# Side-chain swaps in a minibinder against a winged helix-turn-helix protein

The site on this target, a winged helix-turn-helix domain-containing protein from Bacteroidales, posed a problem of mixed chemistry. Its strands and loops presented aromatic and aliphatic side chains alongside polar and acidic ones. A binder had to cover greasy surface without burying polar groups that lacked a partner.

Target sequence: MDNNQISINADIVLQLMNNTPSGLTYNELKERCHLSDKDLSMAIGWLVRENKIMYLSDLDNDRLYLNVYFYF

Starting binder, 89 residues: MEKEEVEKLKSNLEDARIALEEVLEDAENIEKEDLLSFFLIMRHKVRQRLKEIEKFDSPEAKEIAKEFKDLYDFVDSKVKIVKKEIKNQ

Here is the predicted structure of the unmutated complex.
């Protein structure tokens, strides 16, 4: 897998996140995107590094969210 | 540098208050899962701004830090309430 494929996979993940403003767990995302754990993890890392999505860990809420509700 | 950053954080605080007020006015019309995501995201962002302002010791920075802390506590209380409402459905 090369950098171009990581970017393509990141775009797939971002599209799914754009359609789900309430957030998605890792497993929900994996089920919908049809990527391997390796490919999905690399795509998520890419998006987190770009500040396009974020993990919000809480006691019972381990979900990924779009980083878009606020400009601050 | 401190003055410029403090002014940015004051603007962030006002933006957060406006966004929060708008959501609270319409809360009954927002799905609880969407409302929870809004509060979780706001709590996270307010926490990050609190970390940024805590680097500074000036009286103005301390006042702003207190305002962010109060906002954090308020939004955190809303997260807990909405989680409980979802669980009780």
């Amino acid at each position: 897998m090369d950098n171009n494929q990581i970017s393509i996979n990141a775009d797939i993940v971002l599209q799914l996140m754009n359609n789900t403003p309430s957030g998605l767990t890792y497993n929900e995302l994996k089920e919908r995107c049809h990527l391997s754990d390796k490919d999905l993890s690399m795509a998520i890392g890419w998006l987190v590094r770009e500040n396009k999505i974020m993990y919000l860990s809480d006691l019972d809420n381990d979900r990924l969210y779009l980083n878009v509700y606020f400009y601050f | 540098m401190e003055k410029e950053e403090v002014e940015k954080l004051k603007s962030n605080l006002e933006d957060a208050r406006i966004a929060l007020e708008e959501v609270l006015e319409d809360a009954e019309n927002i799905e609880k899962e969407d409302l929870l995501s809004f509060f979780l995201i706001m709590r996270h962002k307010v926490r990050q701004r609190l970390k940024e302002i805590e680097k500074f010791d000036s009286p103005e920075a301390k006042e702003i830090a207190k305002e962010f802390k109060d906002l954090y506590d308020f939004v955190d209380s809303k997260v807990k309430i909405v989680k409980k409402e979802i669980k009780n459905q």

All structures and effects on binding were computational judgments of predicted interfaces, and none was measured. A script chose the swaps and applied them to the best design so far, called the parent. The starting binder had no reliably predicted position on the target.

## Design 1: L40H

Introducing L40H in binder helix 2 gave no appreciable shift in predicted binding. Neither leucine nor the more polar histidine produced a dependable pose, so no contacts could be compared. The starting binder remained the parent.

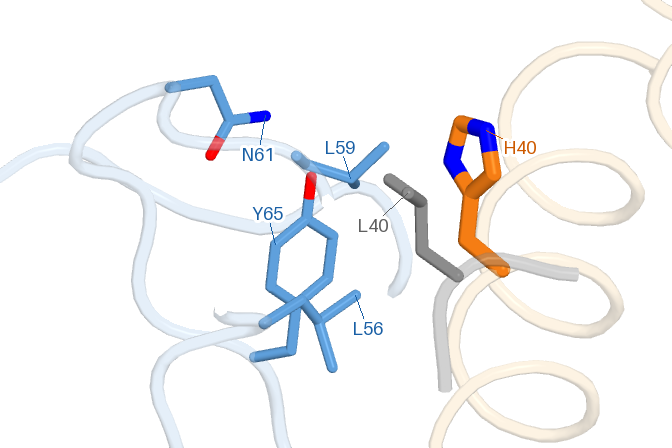
L40H is shown with the old side chain in gray, the new one in orange, and target residues Leu56, Leu59, Asn61 and Tyr65 in blue. The close-ups each come from a single predicted structure, whose polar contacts are dashed; the text counts only contacts that most of the models share.

## Design 2: F38Q

The computed binding call for F38Q, also in helix 2, was a gain. With Phe38 the binder had no settled placement, whereas Gln38 lay against target Tyr69. A flexible amide may have been easier to accommodate than a rigid ring, although the uncertain earlier pose prevented a direct comparison. This design became the parent.

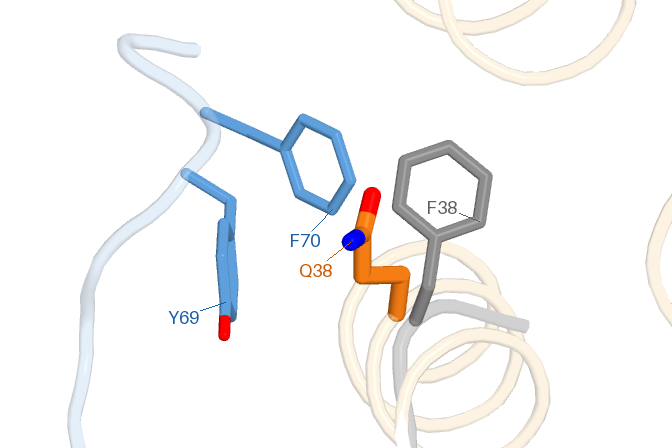
F38Q is shown with target Tyr69 and Phe70.

## Design 3: S37R, L40V and K45E

Predicted binding after S37R, L40V and K45E, all in helix 2, was greatly improved. Ser37 had touched target Ser22 and Tyr65, and the longer Arg37 rested on Pro21 and Tyr65. Leu40 had only grazed target Leu56, Asp58, Asn61 and Tyr65, whereas the compact Val40 packed against Leu56. Glu45 kept the contact of Lys45 with target Phe72 but gave up its hydrogen bonds to Asn67 and the Phe70 backbone.

Elsewhere, binder Ala19 moved from target Phe70 to Phe72, binder Ile41 exchanged Tyr65 for Asn67, and binder Gln38 left Tyr69. Better packing may have outweighed the lost hydrogen bonds, but no single swap could be credited. All three were carried into the new parent.

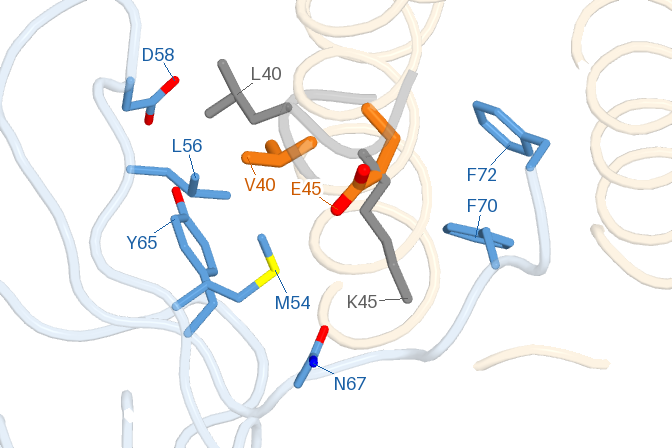
K45E and L40V are shown with target Met54, Leu56, Asp58, Tyr65, Asn67, Phe70 and Phe72.

## Design 4: E45L

E45L left the modelled complex about as stable as before. Glu45 had packed only on target Phe72, and leucine added Asn51 and Phe70. Binder Asp34 also gained a hydrogen bond to target Tyr69, but binder Asn12 and Arg49 lost their packing on Phe72. The hydrophobic side chain apparently redistributed contacts without a net benefit, and the parent was kept.

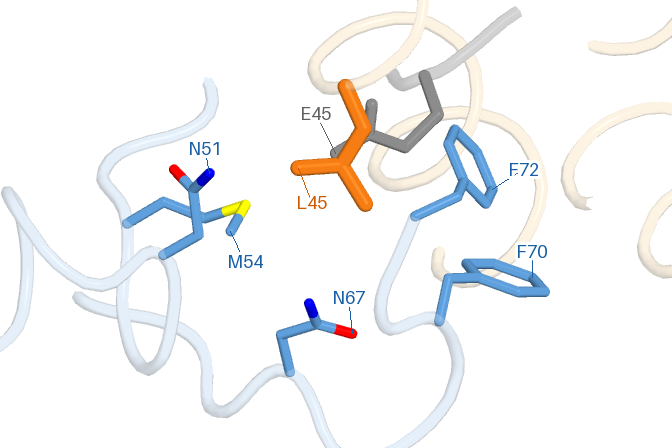
E45L is shown with target Asn51, Met54, Asn67, Phe70 and Phe72.

## Design 5: A19R

Placing A19R in helix 1 brought a steep decline in predicted binding. Ala19 had sat against target Phe72, while arginine lay on Tyr69 instead. Binder Arg49 lost its hydrogen bond to the Phe72 backbone and binder Ile41 lost Asn67, although the Gln38 backbone gained a hydrogen bond to target Tyr69. A long, charged side chain probably could not fit where a methyl group had met the ring. The swap was discarded.

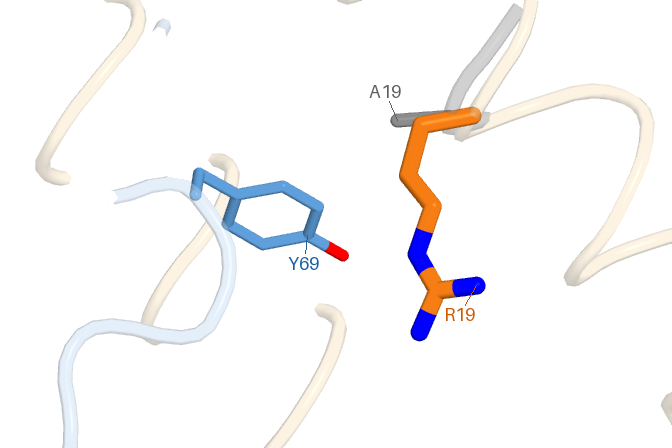
A19R is shown with target Tyr69, with the old binder overlaid on the new pose.

## Design 6: R37M

For R37M, the computed call was a large loss of binding. Arg37 had packed on target Pro21 and Tyr65. Methionine kept Tyr65 but traded Pro21 for Leu59 and Tyr69, and binder Ile41 lost target Asn67. New contacts from binder Ala19 to target Phe70 and from Gln38 to Tyr69 did not compensate. A long nonpolar chain thus seemed an inadequate substitute for arginine, which was retained.

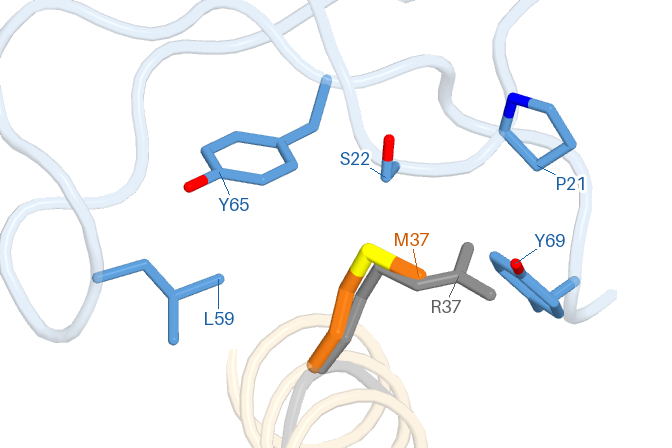
R37M is shown with target Pro21, Ser22, Leu59, Tyr65 and Tyr69, with the old binder overlaid on the new pose.

## Design 7: V40K

After V40K, predicted binding was sharply reduced. Val40 had packed against target Leu56, and with lysine the binder could no longer be placed reliably. A long, charged side chain was plausibly a poor partner for that leucine, although no dependable structure was available to show it. Val40 stayed.

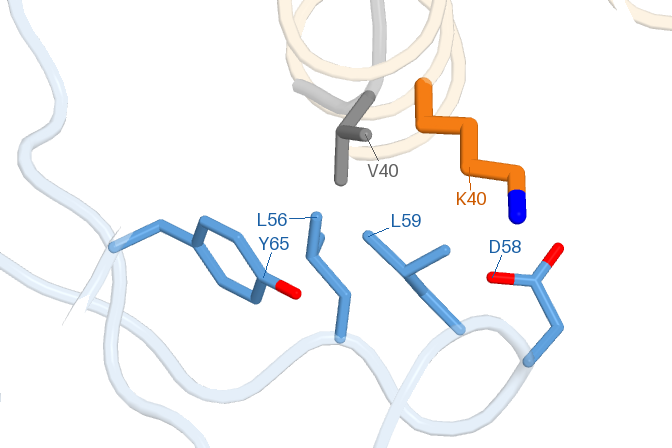
V40K is shown with target Leu56, Asp58, Leu59 and Tyr65.

## Design 8: R37K

R37K strongly destabilized the modelled complex. Like methionine, lysine left target Pro21 and lay on Leu59, Tyr65 and Tyr69, and binder Ile41 again lost Asn67. Both Lys37 and binder Asp34 formed hydrogen bonds to target Tyr69, without rescuing the design. Positive charge alone was evidently insufficient, which suggested a role for the reach or flat shape of arginine's guanidinium group. The parent was unchanged.

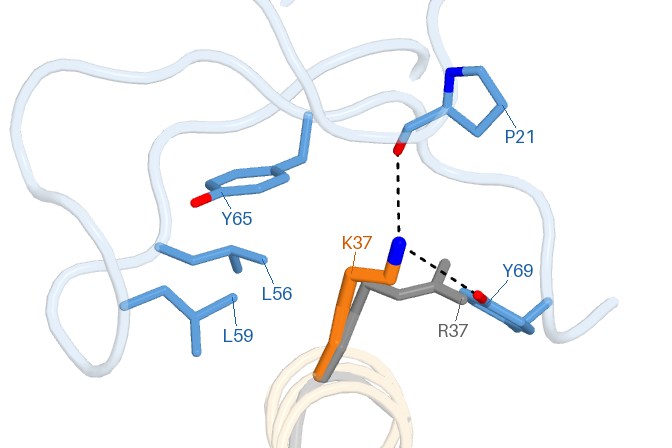
R37K is shown with target Pro21, Leu56, Leu59, Tyr65 and Tyr69, with the old binder overlaid on the new pose.

## Design 9: A16V

Introducing A16V in helix 1 produced a large decline in predicted binding. Ala16 had packed against target Phe72, but the larger valine only brushed it, and binder Glu45 and Arg49 also lost their packing on that residue. Binder Arg37 gained target Ser22, and binder His44 gained a hydrogen bond to Asn51. The two extra methyl groups probably crowded the ring out of its seat between helices 1 and 2. Alanine was retained.

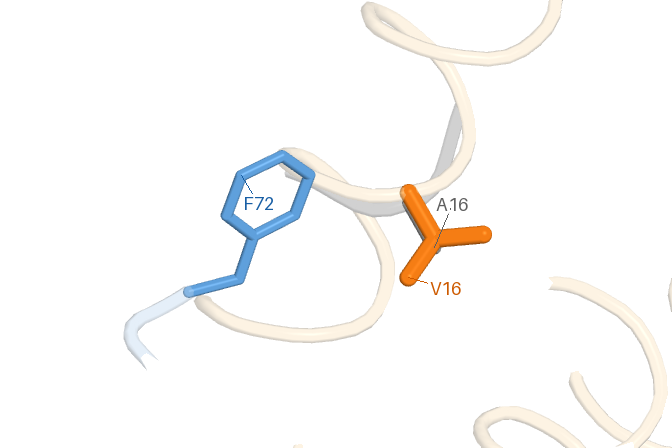
A16V is shown with target Phe72, with the old binder overlaid on the new pose.

## Design 10: R49V

The predicted binding call for R49V, in helix 2, was a heavy loss. Arg49 had both packed on target Phe72 and hydrogen-bonded to its backbone. Valine touched Phe70 and Phe72 but could not supply that bond. The pose shifted, with binder Asn12 and Ala16 moving from Phe72 to Phe70 and Ala19 losing Phe72. Arginine had probably helped fix the position of the target's C-terminal residue, and it was kept.

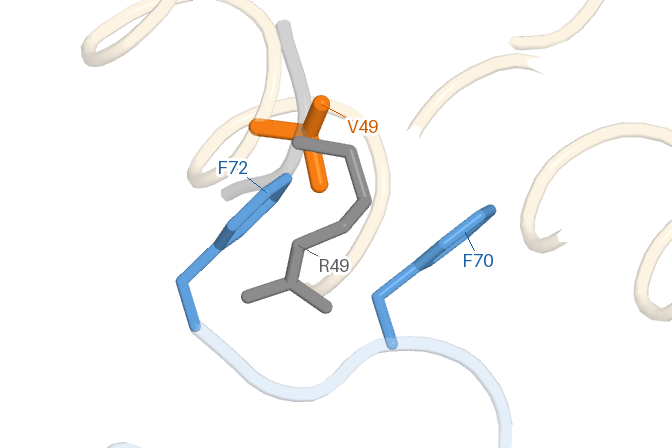
R49V is shown with target Phe70 and Phe72, with the old binder overlaid on the new pose.

## Design 11: E33T

With E33T in helix 2, predicted binding was reduced. Neither side chain made a persistent target contact, but binder Ile41 lost its packing on target Met54. Threonine favors helices less than glutamate does, so an indirect effect was possible, but the contacts did not establish a cause. The swap was not carried forward.

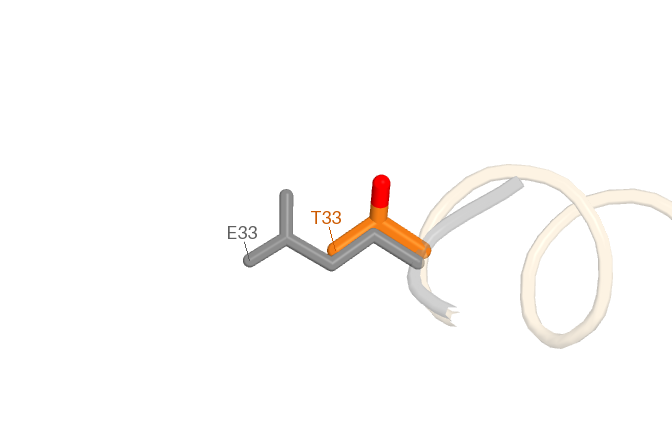
E33T is shown with the old binder overlaid on the new pose and no target residue near enough to draw.

## Design 12: R37Q

The outcome of R37Q was a much less stable predicted complex. Glutamine kept target Pro21, exchanged Tyr65 for Val68, and hydrogen-bonded to the Leu66 backbone. Methionine and lysine had kept Tyr65 and lost Pro21, so neither contact alone appeared sufficient. Arginine, which spanned both in the parent, remained in place.

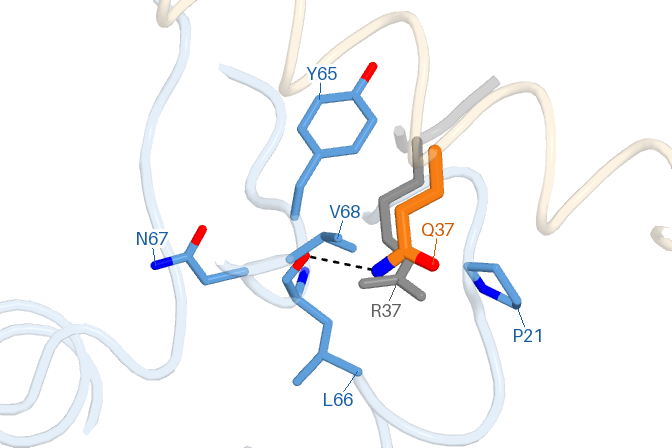
R37Q is shown with target Pro21, Tyr65, Leu66, Asn67 and Val68.

## Design 13: I41L

Introducing I41L in helix 2 gave essentially no shift in predicted binding. Leucine preserved the packing of isoleucine on target Met54, Leu56, Asn67 and Val68 and added Tyr65, while binder Lys83 lost its salt bridge with target Asp58. This largely hydrophobic patch seemed to accept either isomer. The parent kept Ile41.

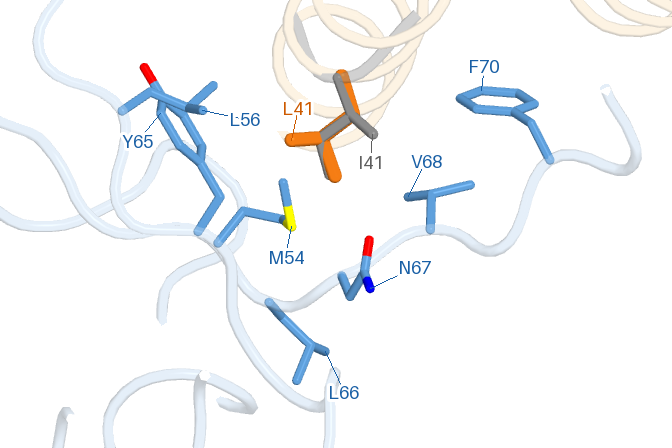
I41L is shown with target Met54, Leu56, Tyr65, Leu66, Asn67, Val68 and Phe70.

## Design 14: R37A

The computed call for R37A was a loss of binding. Alanine touched target Ser22 and Tyr65, leaving Pro21 to binder Asp34, and binder Ile41 lost target Asn67. The penalty was milder than with methionine, lysine or glutamine. A short side chain may have been less disruptive than a longer, ill-matched one, although the contacts did not fully explain this order. Arg37 was retained.

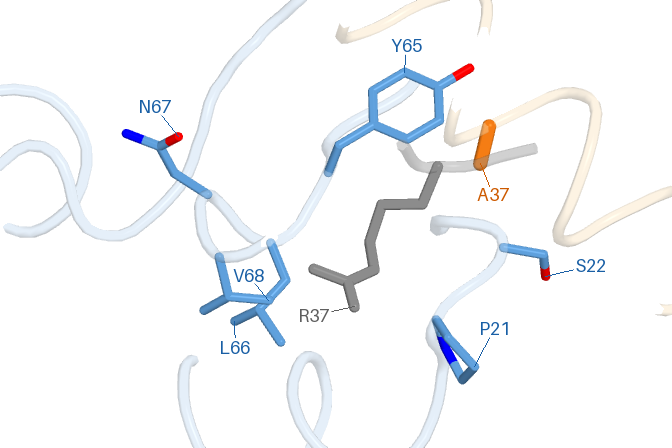
R37A is shown with target Pro21, Ser22, Tyr65, Leu66, Asn67 and Val68.

## Design 15: E33Q, R43A and D76E

Predicted binding after E33Q and R43A in helix 2, together with D76E in helix 3, was reduced. Gln33 gained a contact with target Ser22, but Ala43 could not maintain the salt bridge from Arg43 to target Asp58. Asp76 had made no lasting target contact, whereas the longer Glu76 brought its negative charge close to Asp58. Binder Lys83 also traded its salt bridge with Asp58 for a hydrogen bond to that residue's backbone.

A less favorable charge environment around Asp58 was a plausible cause, but the swaps were not tested separately, and binder Arg37 and Asn12 also lost target Pro21 and Phe72, respectively. None of the three was adopted.

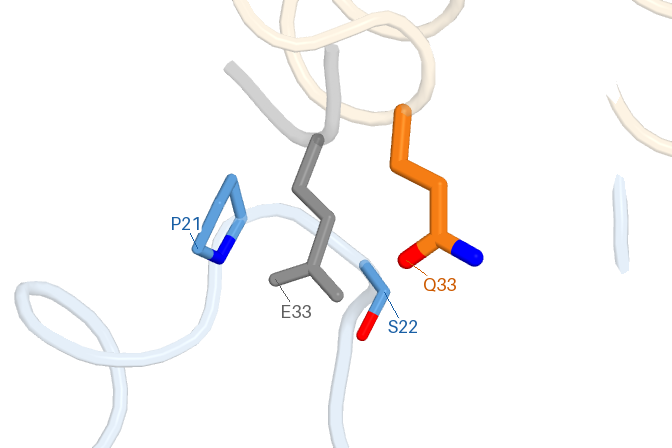
E33Q is shown with target Pro21 and Ser22.

## Design 16: D34Y

D34Y, in helix 2, stabilized the modelled complex. Asp34 had no consistent target contact, whereas tyrosine packed on target Pro21. Aromatic rings commonly associate with proline rings, and the added nonpolar contact probably accounted for the gain. The swap was kept.

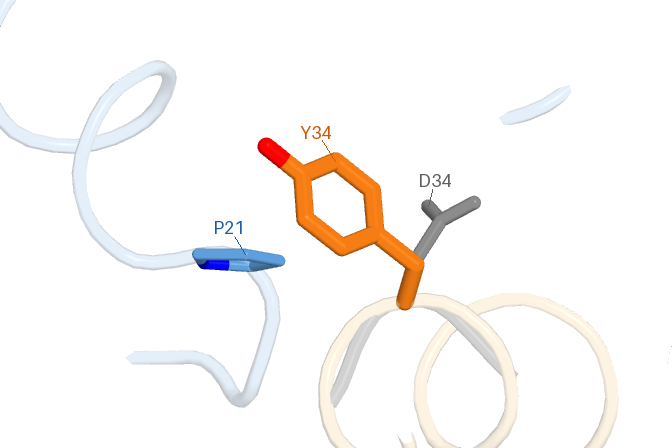
D34Y is shown with target Pro21.

## The final design

Design 16 was the best overall, carrying D34Y, S37R, F38Q, L40V and K45E. Its interface was confidently modelled, and its predicted binding far exceeded that of the starting binder.

Final sequence: MEKEEVEKLKSNLEDARIALEEVLEDAENIEKEYLLRQFVIMRHEVRQRLKEIEKFDSPEAKEIAKEFKDLYDFVDSKVKIVKKEIKNQ

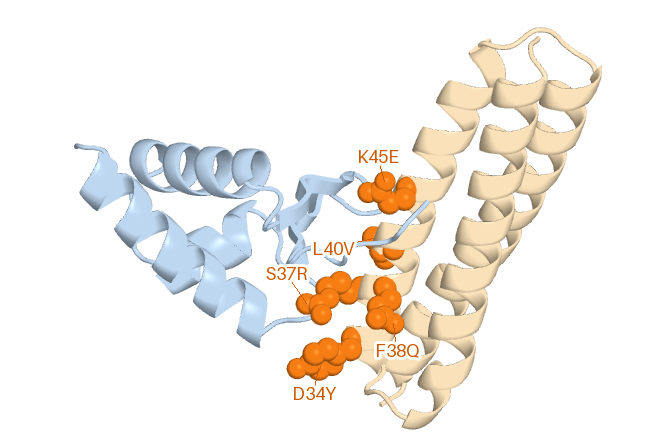
The final complex is shown with the target in pale blue, the binder in pale orange, and side chains that differ from the start as orange spheres.

## What the target asked of a binder

The predictions favored a close-fitting seat for target Phe72 and neighboring Phe70. In the final model it was formed by binder Asp15, Ala16, Ala19 and Val23 in helix 1 and Ile41, Met42, Glu45, Val46 and Arg49 in helix 2. Small side chains were preferred at 16 and 19, as was an arginine at 49 that could hydrogen-bond to the Phe72 backbone. Position 45 accepted glutamate or leucine.

Along the target's strands, the models favored compact, nonpolar valine over lysine at binder position 40 and accepted isoleucine or leucine at 41, with His44 also covering target Met54 and Leu56. Glutamine was preferred to phenylalanine at 38, and arginine at 37 outperformed every replacement. In the final model, Arg37 lay on target Tyr65, Leu66 and Val68, while binder Glu33 and the aromatic Tyr34 covered Pro21. Binder Lys83 paired with target Asp58.

The predictions argued against added bulk beside target Phe72 at positions 16 and 19, against replacing Arg37 or Arg49, and against threonine at 33. Less certainly, they disfavored removing positive charge or adding negative charge near target Asp58. Extra hydrogen bonds or hydrophobic contacts did not by themselves improve predicted binding when established packing was lost.